Biochemist: The target is a sulfotransferase family protein from Nocardioides.

Target sequence: MAERIYWHIGLPKTGTTYLQKILWNNREELERSGISLPAAGHRRSLWAALDLMGNTRLDRRHPDAPGSWERLCQELDSVEGTALLTHEFFCGATAQQVERAVARLAPAEIHVVITARDAAGMLTAGWQEHVKNGGVSTLREVAELAEPAEFGWWVWDLGQVVERWAGAVPAGRIHVLPMPERSEGPDQHWRNFAKVIGSDAVIEGAEAEANRSLGVVQAEALRRVNQKLRGFGRPVDRGVWIRGYLGEDHLARQHSERVRLEDDLLRDCRERSERAADLIERLGIQVVGSPDRLLVAPGEPSGRTLESVGADEVADALAGLVSTLVADVREERAANARSAAGTAPEPEARGVRRIRERVQSVISSARTDHQSSS

Starting minibinder: MATVEDLKNALSDDERELVRRQYKERYGQDEIPSDDPREFADIYVDIFDEISINGDDDAEEVRRRFEEVLD

Computed backbone of the complex, before any changes:
Amino acid sequence: MAERIYWHIGLPKTGTTYLQKILWNNREELERSGISLPAAGHRRSLWAALDLMGNTRLDRRHPDAPGSWERLCQELDSVEGTALLTHEFFCGATAQQVERAVARLAPAEIHVVITARDAAGMLTAGWQEHVKNGGVSTLREVAELAEPAEFGWWVWDLGQVVERWAGAVPAGRIHVLPMPERSEGPDQHWRNFAKVIGSDAVIEGAEAEANRSLGVVQAEALRRVNQKLRGFGRPVDRGVWIRGYLGEDHLARQHSERVRLEDDLLRDCRERSERAADLIERLGIQVVGSPDRLLVAPGEPSGRTLESVGADEVADALAGLVSTLVADVREERAANARSAAGTAPEPEARGVRRIRERVQSVISSARTDHQSSS
Amino acid sequence: MATVEDLKNALSDDERELVRRQYKERYGQDEIPSDDPREFADIYVDIFDEISINGDDDAEEVRRRFEEVLD
Repeated sequence: MAERIYWHIGLPKTGTTYLQKILWNNREELERSGISLPAAGHRRSLWAALDLMGNTRLDRRHPDAPGSWERLCQELDSVEGTALLTHEFFCGATAQQVERAVARLAPAEIHVVITARDAAGMLTAGWQEHVKNGGVSTLREVAELAEPAEFGWWVWDLGQVVERWAGAVPAGRIHVLPMPERSEGPDQHWRNFAKVIGSDAVIEGAEAEANRSLGVVQAEALRRVNQKLRGFGRPVDRGVWIRGYLGEDHLARQHSERVRLEDDLLRDCRERSERAADLIERLGIQVVGSPDRLLVAPGEPSGRTLESVGADEVADALAGLVSTLVADVREERAANARSAAGTAPEPEARGVRRIRERVQSVISSARTDHQSSS
Repeated sequence: MATVEDLKNALSDDERELVRRQYKERYGQDEIPSDDPREFADIYVDIFDEISINGDDDAEEVRRRFEEVLD
């Protein structure tokens, strides 16, 4: 059994992909420095988290997915020294599941690591993720949903997560890492994480890339497009055509204000954030970084509410989208005509032609009859 | 002997693009760095599955297709 386990449990939308990318790309250097990363890759930690939380559909994912939590524990049984375990879904475990997990890992010294942000940031990021995945719910509807274990306030509310985990792990072994401001530097989140896990390893690629959220008008426009899409329900359709093509390649290139919460939702998020921060302080839980980042910023919030978005603004964003889609189809037809004439495409035209071919397939399916979503 | 190219040819353009986008987001690279077809298949299915949070059968279908190619 490992002597010490750093267990990064979440929260979702708190720079977990950024940190996991660093860990994965530098795994050998971390292991040479004495930090073992069992269950290599993101997927096996996902299966272990879902298995711990009693997900009943694991056998439908992969024949090896059932029993993944116990297999991860058996890997940890073989570790000498320090291990690191990371997946943002672990935070969704019930207090009983956490208690059983801690008991199974005895006598390891368990350190729980929680990357966090204020509740307004969590709700906003969660709603944009829902829309980018083909969701049609409004931000208010998402804020009011019953809590699934992997989504909603069950995992977005730092105070609720701390209450469940602090029952099984001593407060002195819980570490909260607020997401840094961009002004603190592109590697500050990694530096805070490395400090907690005691790593001095020389790490490549520690600079965070800007993760661009959609402007308020573009996020609402995408939500309305999702209401009209038919046959786009598969992961391939959501990942390639909704998130990738409509979102990243088109709507993310438009500009509008950030999403601002309505006053009642913002007030609820402020209260949730203040209760979480008060709990952390009362329990003596270590905060690595700026504690103020756990609170909703004081003063007038920036951005625009979804309720302030006018139908004309959405129509203009959609007209812009359609114009760029038409340009893509026109370019694809030109590229196909060059290939049909027996002229070898230029290197960049080949890449463009592949993209244009995917666009044409989607458009044709939407116009005539959807035969396949892939 | 099946190759990585044989596995890629068993995928749709959309399936290949999905994994490329996700691999780049997670690891910062456009391509899975493996010439071993068994390792490529496992990594590919792993990445495809991570976006299927609600137990979508699509990753299992790709896995079965790869086993037929490797067989």

Structural biologist: All structures and binding changes here are a computational model's predictions, not observations.

Biochemist: The first step is D14I/R63K. Binder D14, in helix 2, contacts target V236 and hydrogen-bonds to W241; binder R63, in helix 4, rests against target H62 and P63. Does the pair enhance binding?

Structural biologist: No, predicted binding drops sharply, and no reliable pose emerges. Isoleucine's side chain cannot hydrogen-bond to the tryptophan, which may matter, but either edit could be responsible.

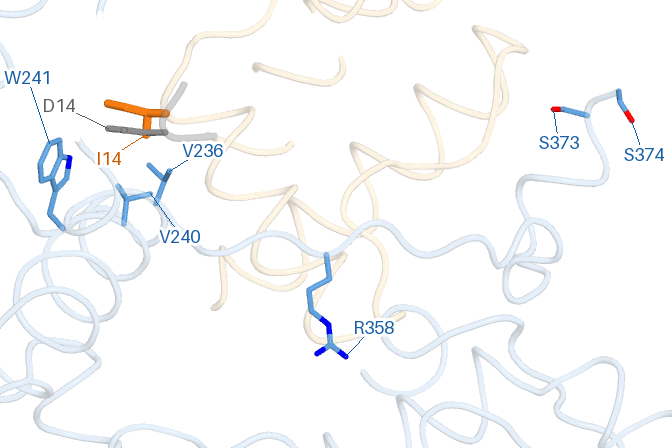
D14I near target V236 and W241, with the old side chain gray, the new one orange and target residues blue. These views use one predicted model apiece and draw its polar contacts as dashes; the text follows the consensus of the predictions, so the two can differ.

Biochemist: Binder R21, in helix 2, lies against target G244 and forms salt bridges with E248 and D249. Binder D58, in helix 4, pairs with target R234 and touches P235. Is R21A/D58L stronger or weaker?

Structural biologist: Much weaker in the prediction, with no dependable placement. Both edits remove a charge that complements the target, a plausible cause.

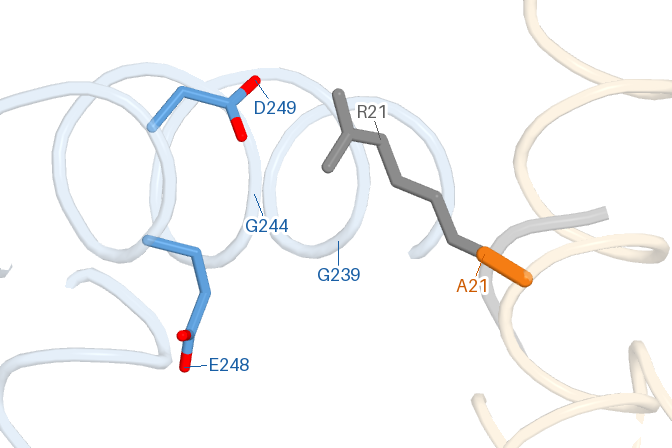
R21A beside target G244, E248 and D249.

Biochemist: Imagine R21Y/D57M, replacing that arginine and a helix 4 aspartate with no steady target contact. How would affinity compare?

Structural biologist: Far lower predicted affinity, and the binder's position is uncertain. Tyrosine offers the target's acidic pair no positive charge, though D57M may contribute too.

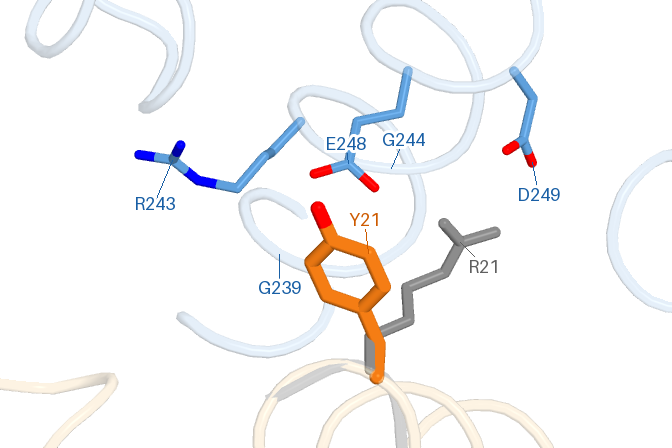
R21Y overlaid on the parent's pose, near target E248 and D249.

Biochemist: Binder D49, in helix 3, hydrogen-bonds to target W47 and holds R61 through packing, a salt bridge and a backbone hydrogen bond. Is binding lost with D49T?

Structural biologist: No, the model predicts a gain, so this becomes the parent. T49 keeps only the packing and backbone bond with R61. The pose shifts: binder R26 gains a hydrogen bond to target Q20, and binder I51 leaves target P235. The rearrangement may help, since the local contacts don't explain the gain.

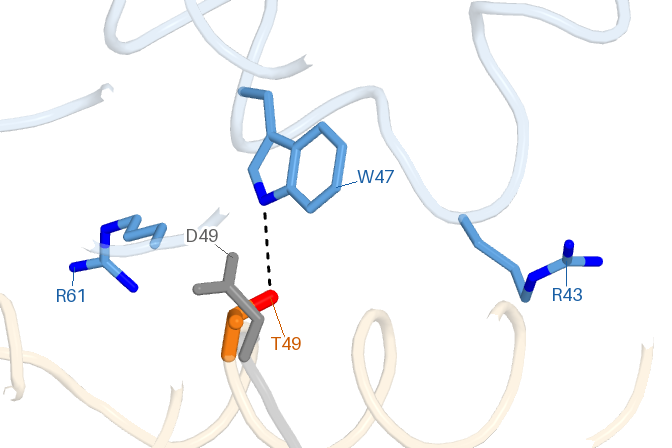
D49T with target R43, W47 and R61.

Biochemist: R21 still pairs with the target's acids, and binder E50, in helix 3, leans on target L46. Would R21F/E50D make binding worse or better?

Structural biologist: Much worse, as modelled, with no convincing pose. Phenylalanine cannot form salt bridges, and the shorter aspartate may reach L46 less well.

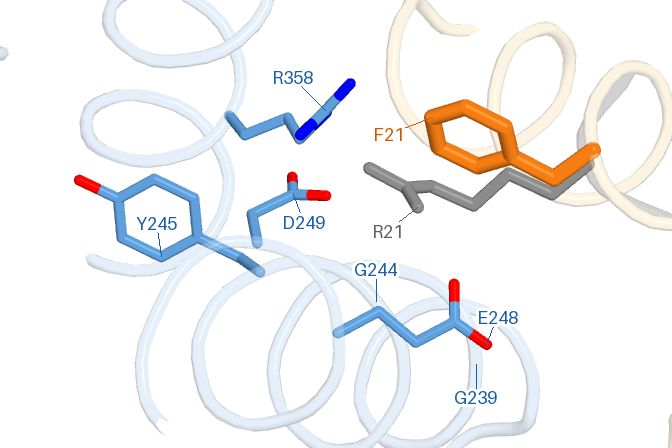
R21F overlaid on the parent's pose, near target G244, E248 and D249.

Biochemist: Does D14F/R21I gain affinity? It replaces the binder's partners for target W241 and for E248 and D249.

Structural biologist: No, predicted affinity falls steeply and the complex is poorly defined. Hydrophobic side chains probably cannot stand in for those polar interactions, though I can't separate the edits.

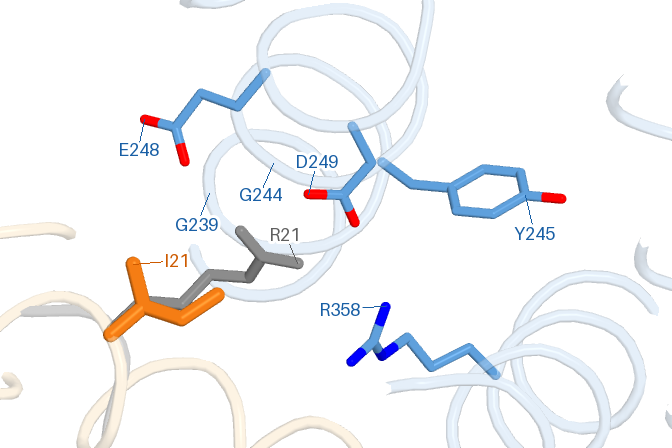
R21I overlaid on the parent's pose, near target Y245, E248 and D249.

Biochemist: Binder E25, in helix 2, has a backbone hydrogen bond to target K21 and a salt bridge with R212, and sits near the like-charged E209. Binder G55, in a loop, grazes target R57 and R61. Does E25Y/G55Q enhance binding?

Structural biologist: No, it greatly reduces computed binding. Y25 packs and hydrogen-bonds with target T17, and Q55 meets target P235. The pose moves, taking binder D56 from P235 to target R60 and R61, and binder I43 off target R43. Losing the salt bridge or glycine's flexibility might outweigh the new contacts.

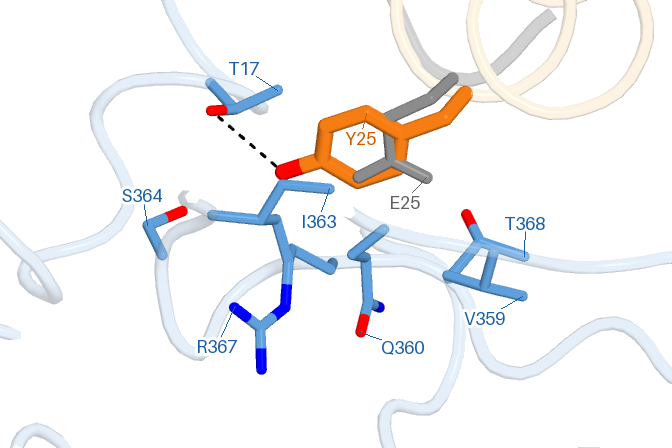
E25Y with target T17, Q360 and R367.

Biochemist: Binder E15, in helix 2, only brushes target R234 and V236. Is E15K stronger or weaker?

Structural biologist: Far weaker by prediction, without a trustworthy pose. Such light contact hardly explains it, but a positive charge near R234 could be repelled.

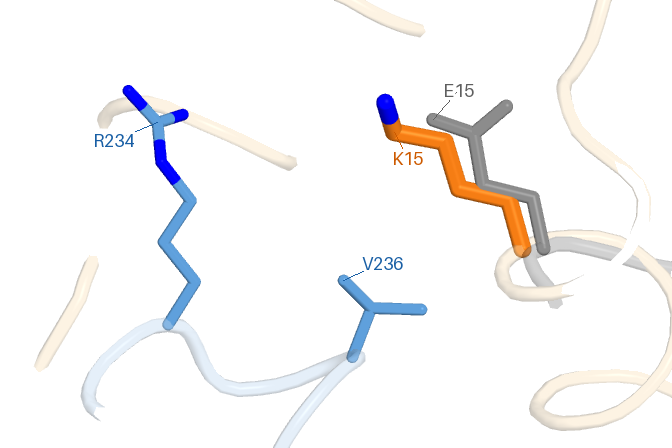
E15K beside target R234 and V236.

Biochemist: Binder E17, in helix 2, packs against target V240 and forms a salt bridge with R358, while R21 holds E248 and D249. How would E17R/R21T compare?

Structural biologist: Its expected affinity is much lower, and the model cannot place it with confidence. Arginine may repel R358, and threonine gives up the charge pairing at 21.

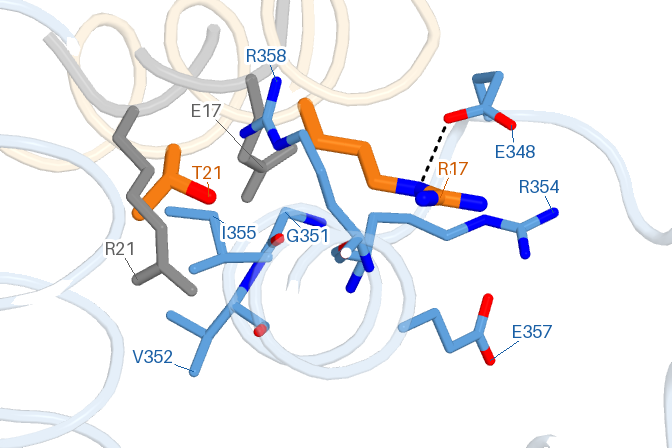
E17R/R21T with target R354, E357 and R358.

Biochemist: Is binding lost with E17K/E50R, changing the binder glutamates that touch target V240 and R358, and L46, respectively?

Structural biologist: Yes, predicted binding declines severely, again with no secure pose. Two charge reversals facing an arginine-rich surface plausibly cause repulsion.

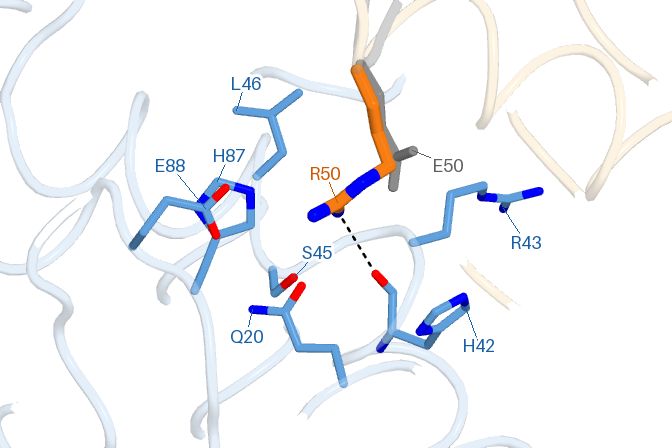
E50R near target H42, R43 and L46.

Biochemist: Binder L18, in helix 2, covers target P235, V236, G239 and V240; binder I51, in the loop after helix 3, has no lasting contact. Would L18F/I51V be worse or better?

Structural biologist: Better in the model, and both edits join the parent. F18 covers V236, G239 and V240, while V51 just reaches target L46. Binder T49 now packs against target W47 and binder I53 against F89, although binder D14 nears the like-charged target D237. A flat ring may suit the hydrophobic patch, but either edit could supply the gain.

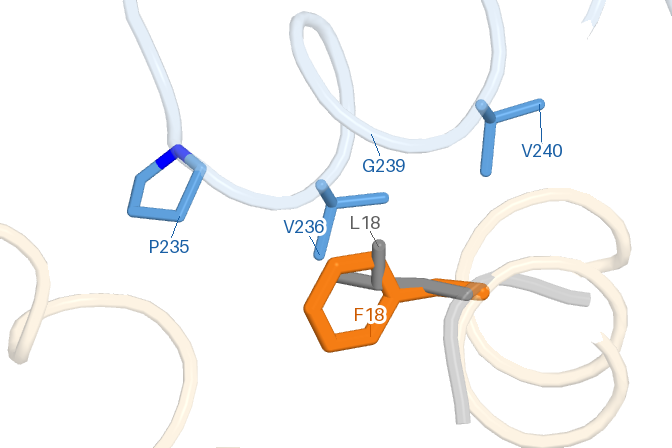
L18F against target P235, V236, G239 and V240.

Biochemist: In helix 2, binder D13 touches target R354, and binder Y27 skims target N25, H42 and R43. Does D13Y/Y27R gain affinity?

Structural biologist: No, it reduces predicted affinity. Y13 lies against target W241, and R27 contacts target W24 and makes a backbone hydrogen bond with N25. Binder D56 gains a salt bridge with target R61, but binder I53 loses target F89. That loss, or the added positive charge, may be the cost.

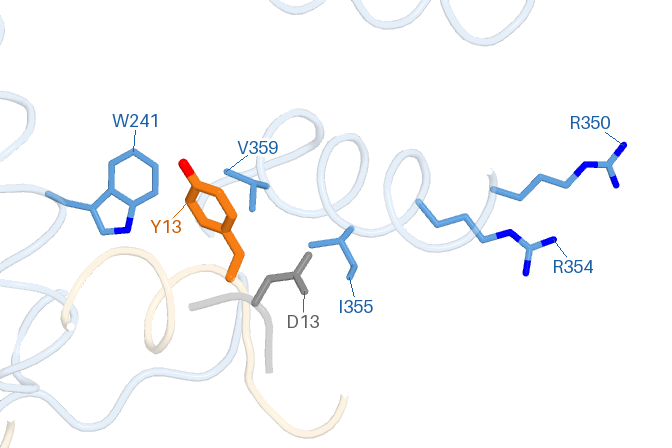
D13Y near target W241, R350 and R354.

Biochemist: Binder F18 covers target V236, G239 and V240. Binder I53, in the loop, nestles against target L50, F89 and E150, with a backbone hydrogen bond to R61. Does F18W/I53M enhance binding?

Structural biologist: No, modelled binding falls. W18 loses V240, M53 loses L50 and E150, and binder D58 lets go of target V236, although binder E17 regains its salt bridge with target R358. The bulkier ring and unbranched methionine may both fit less snugly.

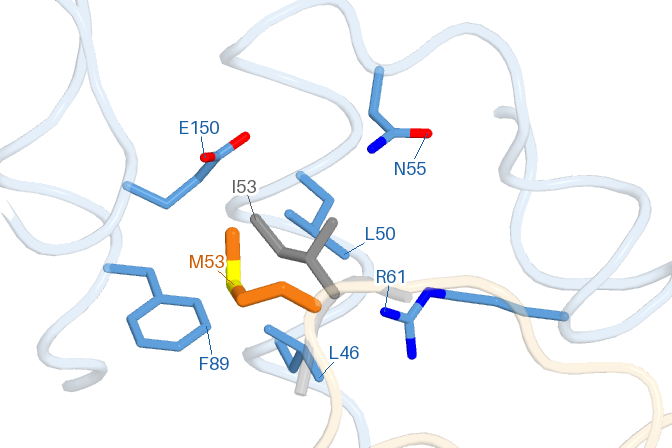
I53M among target L50, R61, F89 and E150.

Biochemist: Binder T49 packs and hydrogen-bonds with target W47 and R61, and binder D56, in the loop, rests on target R60 and R61. Is T49D/D56N stronger or weaker?

Structural biologist: Stronger, by prediction, making it the parent. D49 restores the R61 salt bridge and N56 settles on target P235. Binder D46 gains packing with target R43, while binder D57 loses a salt bridge with target R60. Threonine was favored earlier, so the gain may come from N56 or from the changed surroundings of 49.

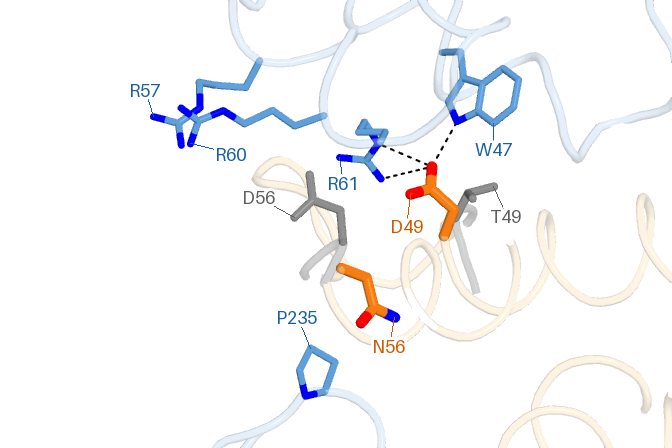
T49D/D56N with target W47, R60, R61 and P235.

Biochemist: Binder D13 now lightly touches target E357, and binder Y27 hydrogen-bonds to target H42 and, through the backbone, N25. How would D13M/Y27H compare?

Structural biologist: Lower computed affinity. The pose shifts, M13 finds no steady partner, and H27 keeps only the N25 bond. Histidine may be too short to reach H42, though its effect isn't isolated.

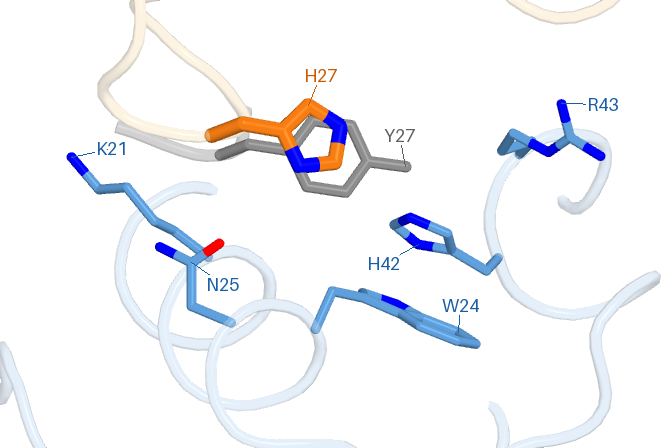
Y27H near target W24, N25 and H42.

Biochemist: Binder D14 packs and hydrogen-bonds with target W241, close to D237; binder E50 grazes target H42, R43 and L46. Is binding lost with D14E/E50D?

Structural biologist: Yes, predicted binding declines. E14 stays near D237 and keeps the hydrogen bond but not the packing, and D50 no longer reaches R43. Binder V51 picks up target P235, while binder D58 loses its hydrogen bond to the target's V236 backbone. The charges are unchanged, so side-chain length probably matters.

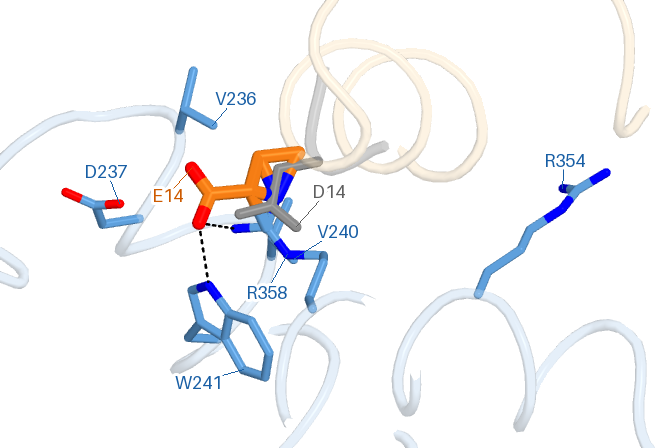
D14E beside target V236, D237 and W241.

Biochemist: Which design is best overall?

Structural biologist: The one carrying L18F/I51V/D56N, with aspartate back at 49. Its interface is confidently modelled, and it is predicted to bind far better than the start.

Final binder: MATVEDLKNALSDDEREFVRRQYKERYGQDEIPSDDPREFADIYVDIFDEVSINGNDDAEEVRRRFEEVLD

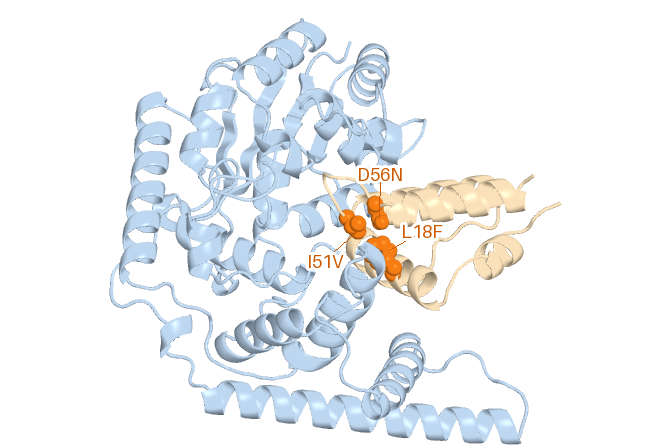
The final complex, with the target pale blue, the binder pale orange and side chains that differ from the start as orange spheres.

Biochemist: What does this target want from a binder?

Structural biologist: The predictions favor hydrophobic packing surrounded by matched charges. On binder helix 2, that means a short acid at 14 for target W241, phenylalanine at 18 over target V236, G239 and V240, arginine at 21 for target E248 and D249, and tyrosine at 27 for target H42.

Further along, they favor branched isoleucine at 53 against target L50 and F89, and acids at 46 and 58 for target R43, R44 and R234. Position 49 accepts aspartate or threonine, both keeping the backbone bond to target R61, and the best design has neutral asparagine at 56 on target P235.

They argue against positive charge at binder 15, and probably at 17 and 50, against oversizing 18, and against giving up R21, whose every replacement leaves the pose uncertain. Most edits come in pairs, including all those at 21, so these individual preferences remain inferences.